Target, an N-acetyltransferase from Actinomycetota: MDVDVTHRPDRSRFEAEVDGQLAYLDYRRAGDTVVMPHTVVPSEIEGRGVAGELTRTAVAWARDHSLEIDAQCSYVRGWLAEHPDA

Starting binder, a nanobody: QVQLVESGGGLVQPGGSLRLSCAASGSFSHIWLMGWYRQAPGEQRESVASMEDDGTAEYADSVKGRFTISRDNAKNTVALQMNSLKPEDTAVYYCHAIVDGKYYDTGYWGQGTQVTVSS

Computed backbone of the complex, before any changes:
């Protein structure tokens, strides 16, 4: 499923809007580490792969910027474990 | 599943006050964020105020100093004290809650309560 993810650096998060509902993955920078504490999906759009697309985009962004990821969100932690080459 | 029930909306004169309340019920483990959004006709829904379970609050610039959010974690309720109300505050106000999930957090919305500020 193709989900349009938008990076909002002014809000320190990645966003996806599906059917008028906004899901997001927030982050904060601590030096060369980016902490990813929450991935939030509205109940109305669960089960559509939105959390996975948010995570893929955020991880790619962090890798492109040579940032270490502190995956405090359990979804991101599990995603990284299942995608070791990412 | 989580149900959010708002109360306290109504009609008030400019300069007046209202207190909105919202209670969460249903099957959930923990609510880390509760808050309020609002939407006026023809406008985008905007965040008004939110509070994390540790008491950390955030406010939209347009309401700072006039609105106060408070939260009772034991009752899973959130309230918004709205003082010095202006016609620009007229909107449907929605309760919002973010509930911890096993993998990701899930956001829920109330049905909304109308606030009208008119002379």
């Amino acid at each position: 499923m193709d989900v349009d993810v938008t990076h909002r650096p002014d809000r320190s998060r990645f966003e996806a809007e599906v059917d008028g509902q906004l899901a997001y993955l927030d982050y904060r920078r601590a030096g060369d580490t980016v902490v990813m504490p929450h991935t939030v999906v509205p109940s109305e759009i669960e089960g559509r792969g939105v959390a996975g697309e948010l995570t893929r985009t955020a991880v790619a962004w962090a890798r492109d910027h040579s940032l270490e990821i502190d995956a405090q969100c359990s979804y991101v932690r599990g995603w990284l474990a299942e995608h070791p080459d990412a | 599943q989580v149900q959010l029930v708002e109360s306290g909306g109504g009609l008030v004169q400019p300069g007046g006050s209202l207190r909105l309340s919202c209670a969460a019920s249903g099957s959930f483990s923990h609510i880390w964020l509760m808050g309020w959004y609002r939407q006026a006709p023809g406008e985008q829904r905007e965040s008004v105020a939110s509070m994390e379970d540790d008491g950390t609050a955030e406010y939209a610039d347009s309401v700072k100093g006039r609105f106060t959010i408070s939260r009772d974690n034991a009752k899973n309720t959130v309230a918004l004290q709205m003082n010095s109300l202006k016609p620009e505050d007229t909107a449907v106000y929605y309760c919002h809650a973010i509930v911890d999930g096993k993998y990701y957090d899930t956001g829920y919305w109330g049905q909304g309560t109308q606030v009208t500020v008119s002379s």

The site centres on the target's strand residues H38 to P42 and the loop carrying S43, E44 and E46. Around them lie Q21, Y24 and D26 in strands, C73 in a loop, and A51, S74 and Y75 in helices. The nanobody reaches this surface mainly through CDR3, with W32 contributing from CDR1. Its residues are numbered sequentially, without an antibody scheme.

Every structure and outcome here is a computational prediction, and nothing has been measured. Each trial alters the best design so far, called the incumbent.

Does predicted binding go up, go down or stay flat after D105T? Down, sharply. The binder's D105 lies against target V40 and pairs its backbone with T39 and V41. With threonine, no reliable pose emerges. A side chain that branches right beside the backbone may crowd this pairing.

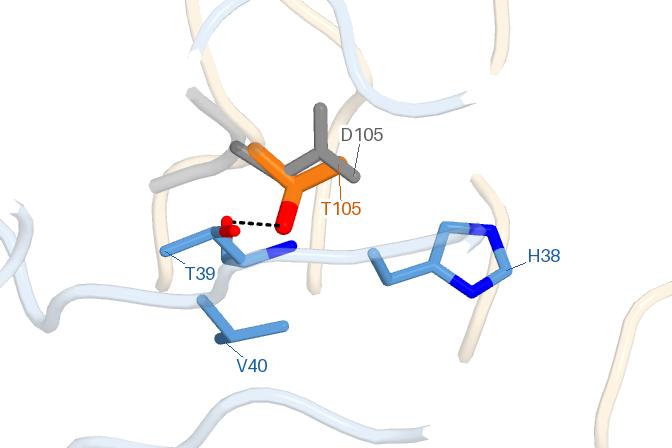
D105T near target H38, T39 and V40, with the old side chain gray, the new one orange and target residues blue. Throughout, dashed lines are the polar contacts of just the one model drawn; only those that persist from model to model count as bonds in the text.

Is binding predicted to be tighter or looser after I98W? Much looser. I98, in CDR3, makes a hydrophobic contact with target V40, and the tryptophan variant cannot be placed with confidence. Its large ring system probably needs more room than is available.

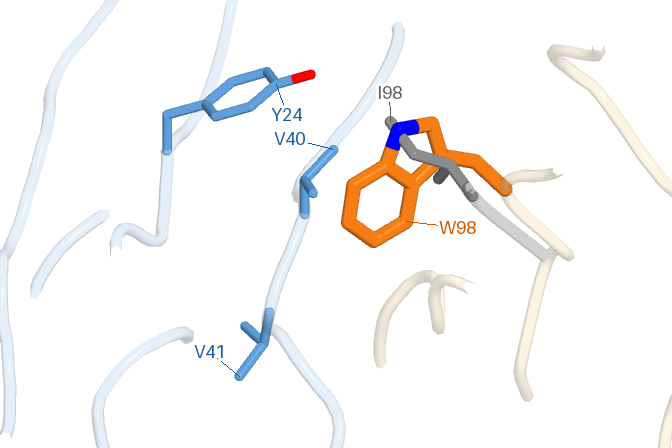
I98W beside target Y24, V40 and V41.

Is I98D favourable or unfavourable for modelled binding? Strongly unfavourable. Again there is no dependable pose. Aspartate would put a charge against the nonpolar V40, so the swaps at 98 together suggest that both size and hydrophobicity matter.

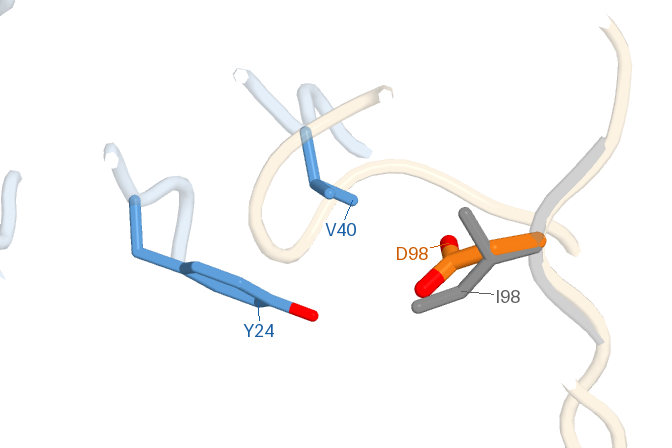
I98D laid onto the earlier design's pose, with target Y24 and V40.

Up, down or flat for predicted binding after D105Y? Up, by a wide margin, and this becomes the incumbent. Tyrosine keeps the backbone bonds to target T39 and V41 and the contact with V40, and it also rests against H38. The ring's broader coverage seems to outweigh the loss of a hydrogen bond between the binder's K102 backbone and target S74.

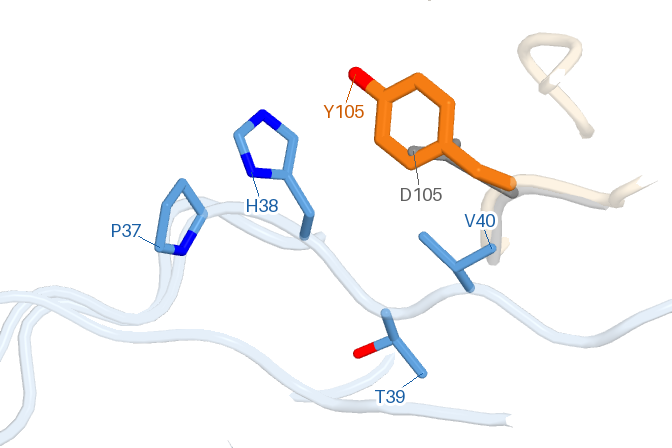
D105Y alongside target P37, H38, T39 and V40.

Tighter or looser in the prediction after Y103E and T106I together? Tighter, and both swaps are carried forward. E103 does what the tyrosine did, touching target Y75 and bonding through its backbone to S74 and Y75. I106 stays against S43 and trades threonine's hydrogen bond to E46 for packing on that residue. This trial cannot show which swap supplies the gain.

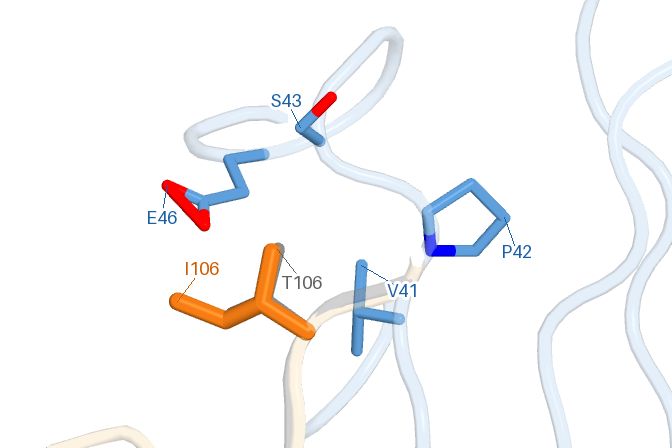
T106I among target V41, P42, S43 and E46.

Does Y108H favour or disfavour computed binding? Neither; it looks neutral, and the incumbent stays. The binder's Y108 leans on target S43, whereas the smaller histidine only grazes it. That contact apparently contributes little.

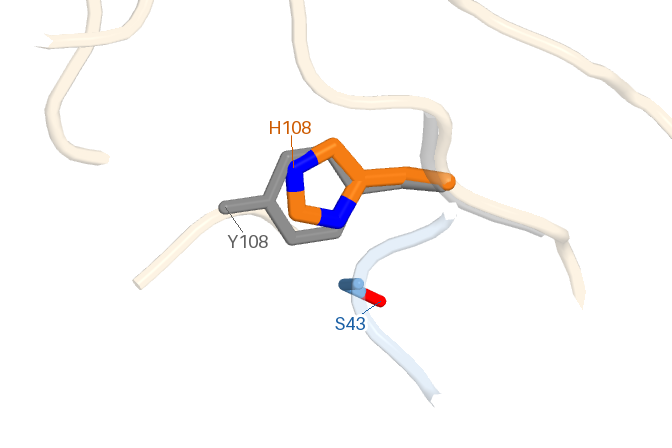
Y108H next to target S43.

Does expected binding rise, fall or hold after Y104W? It falls. The binder's Y104 nestles among target T39, V41, E46, A51 and Y75. Tryptophan touches the same residues and makes a hydrogen bond to E46, so the contacts alone do not explain the decline. The larger ring may fit the pocket less comfortably.

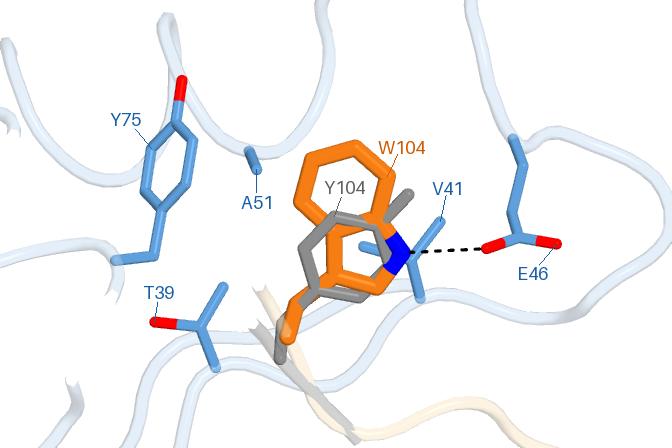
Y104W amid target T39, V41, E46, A51 and Y75.

Is the modelled grip tighter or looser after A57P? Neither, really, so alanine remains. Position 57 is in CDR2, and neither residue keeps up a contact with the target. Proline restricts the backbone, but this spot appears to tolerate it.

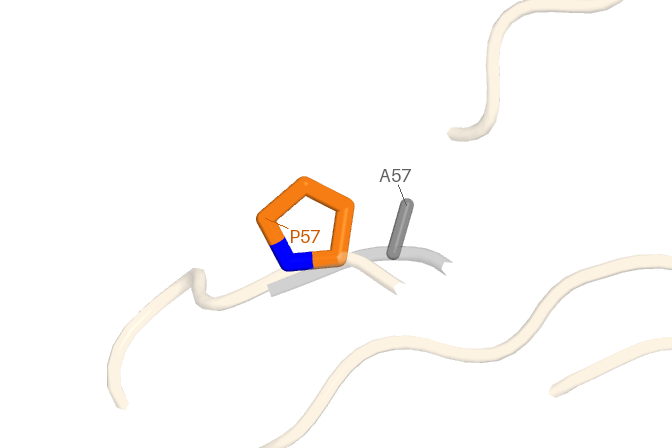
A57P, with no target residue near enough to draw.

Would Y105V be predicted to help or harm binding? Harm it, severely. The binder's Y105 covers target H38 and V40, while the valine variant has no trustworthy pose. Valine branches beside the backbone just as threonine does. Since the starting aspartate holds a pose without a ring, that shape may be as much of a problem as the lost coverage.

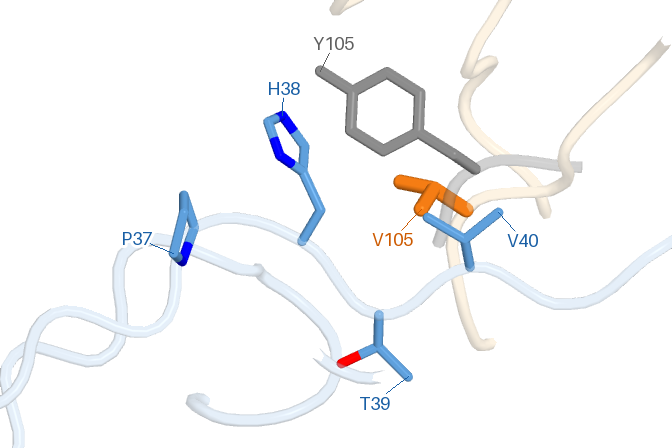
Y105V by target P37, H38, T39 and V40.

Up, down or flat for computed binding after W32Y with I106T? Far down. Y32 still lies on target H38 and adds a hydrogen bond to it, while T106 keeps its packing and regains the bond to E46. Elsewhere, hydrogen bonds vanish between the binder's G107 backbone and target S43, and between its W109 and target Q21. The blame cannot be assigned to either swap, but new hydrogen bonds evidently do not guarantee a better design.

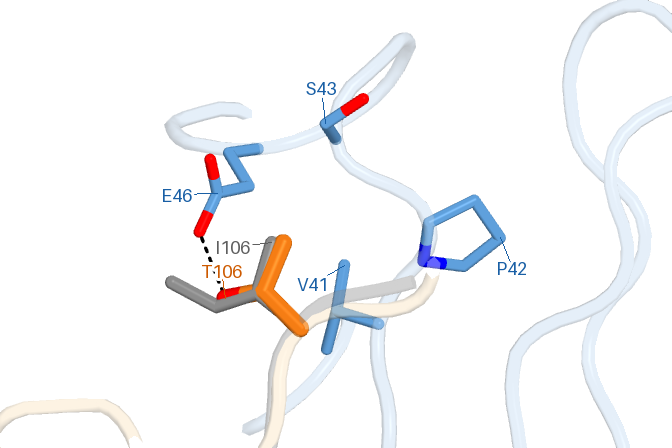
I106T with target V41, P42, S43 and E46.

Should we expect tighter or looser binding after W32L? Looser. The binder's tryptophan lies against target H38, which leucine scarcely reaches. A broad aromatic face seems to suit the histidine ring better than a shorter aliphatic side chain does.

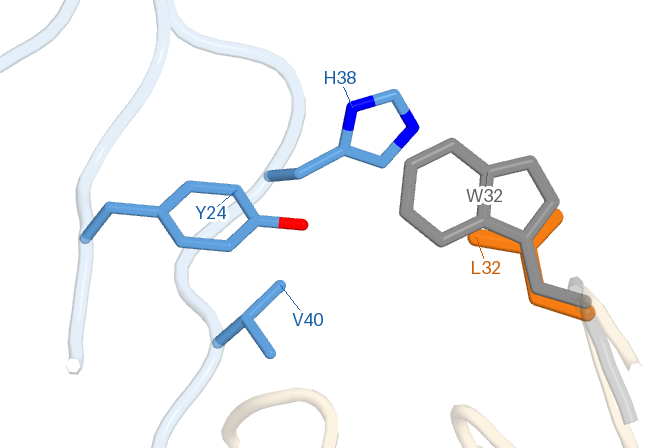
W32L near target Y24, H38 and V40.

Is I106V favourable or unfavourable for predicted binding? Neither; it changes little, and isoleucine is kept. Both binder residues sit against target S43 and E46, so isoleucine's extra carbon appears dispensable.

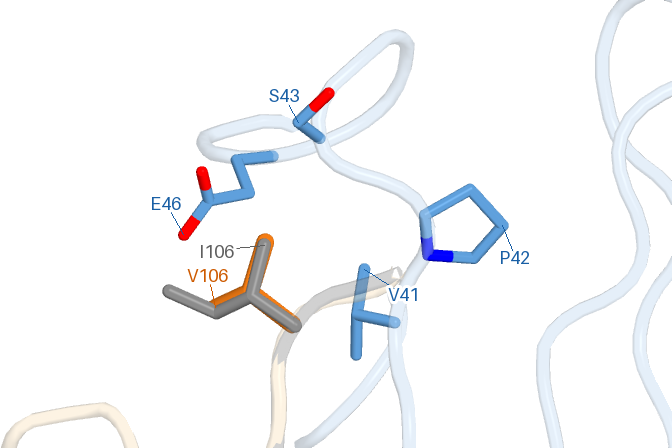
I106V beside target V41, P42, S43 and E46.

Does modelled binding go up, go down or stay flat after Y104R? Down, steeply. Arginine might seem a natural partner for target E46, yet no convincing pose is found. The pocket also includes V41, A51 and Y75, which probably suit tyrosine's ring better than a flexible, charged chain.

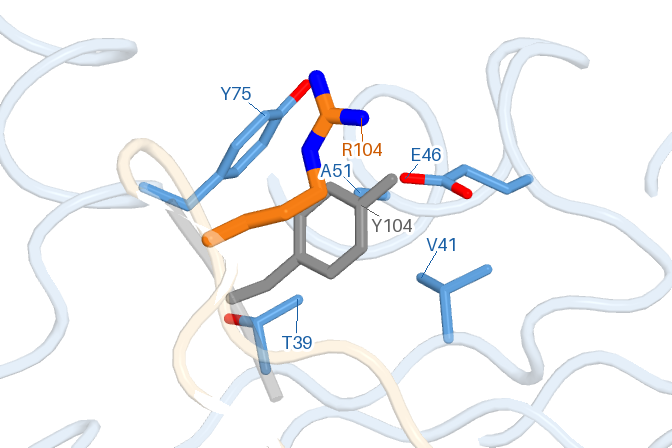
Y104R among target T39, V41, E46, A51 and Y75.

Tighter or looser predicted binding after L33I? Tighter, giving a new incumbent. Neither residue at this CDR1 position touches the target consistently, but the binder's K102 backbone recovers its hydrogen bond to target S74. The effect is presumably indirect, perhaps a change in how CDR3 is supported.

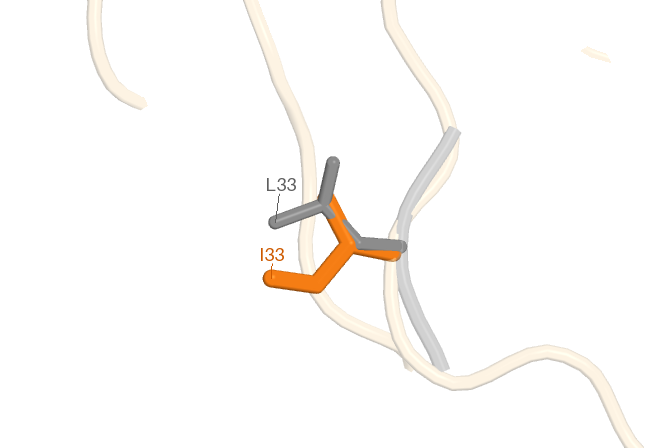
L33I, with no target residue within drawing range.

Does the prediction count Y105F for or against binding? Neither; it is about level, and tyrosine stays. Phenylalanine preserves the packing on target H38 and V40 and the backbone bonds to T39 and V41. This suggests that the ring does the work at binder position 105 and the hydroxyl adds little.

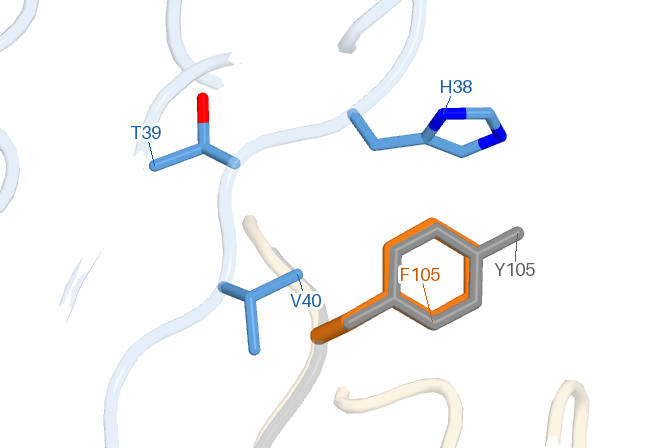
Y105F against target H38, T39 and V40.

Up, down or flat for expected binding after G107V? Down, heavily. The binder's G107 pairs its backbone with target V41 and S43. Valine retains that pairing and adds contact with P42, so no lost contact accounts for the drop. Glycine may permit a close approach or a backbone shape that valine strains.

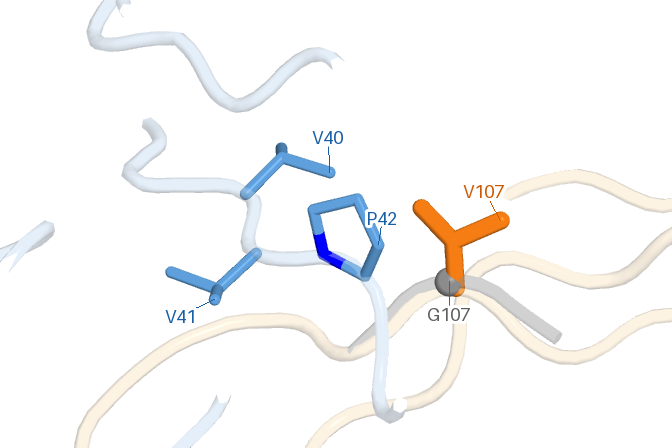
G107V next to target V40, V41 and P42.

Is computed binding tighter or looser after Y104K and I106L together? Far looser. The incumbent fills the target pocket with Y104 and sets I106 against S43 and E46, whereas this variant yields no reliable pose. The result resembles that of Y104R, which makes the positive charge a suspect, but neither swap is tested alone.

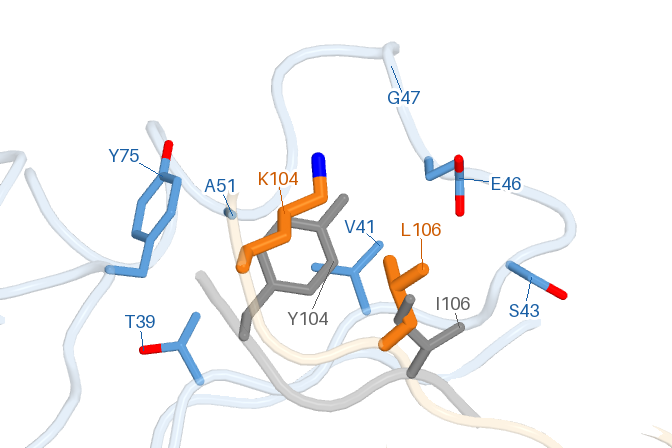
Y104K and I106L with target T39, V41, S43, E46, A51 and Y75.

The best design overall carries L33I, Y103E, D105Y and T106I. It has a confidently modelled interface and is predicted to bind far better than the start.

Final sequence: QVQLVESGGGLVQPGGSLRLSCAASGSFSHIWIMGWYRQAPGEQRESVASMEDDGTAEYADSVKGRFTISRDNAKNTVALQMNSLKPEDTAVYYCHAIVDGKEYYIGYWGQGTQVTVSS

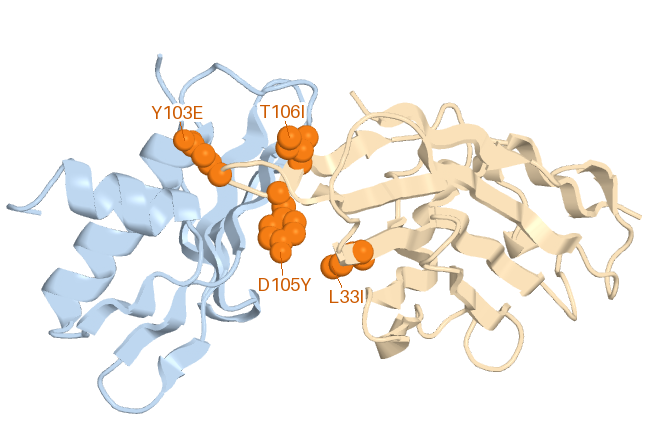
The whole final complex, with the target pale blue, the binder pale orange and the side chains that differ from the start as orange spheres.

For this target, the predictions favour a CDR3 that pairs its backbone with target T39, V41 and S43 through binder positions 105 and 107, and with S74 and Y75 through 102 and 103. They favour tyrosine at 104 in the pocket, tyrosine or phenylalanine at 105 over H38 and V40, and glycine at 107. Binder I98 suits target V40, and W32 suits H38. Isoleucine and valine serve about equally at 106, while isoleucine is preferred to leucine at 33, away from the contact surface. Glutamate at 103 is supported only as part of a paired swap, and positions 57 and 108 tolerate the changes tried.

The predictions argue against threonine or valine at 105, tryptophan or aspartate at 98, leucine at 32 and valine at 107. At 104, avoid tryptophan, arginine and probably lysine. Throughout, a good fit around the backbone pairing appears to matter more than an extra hydrogen bond.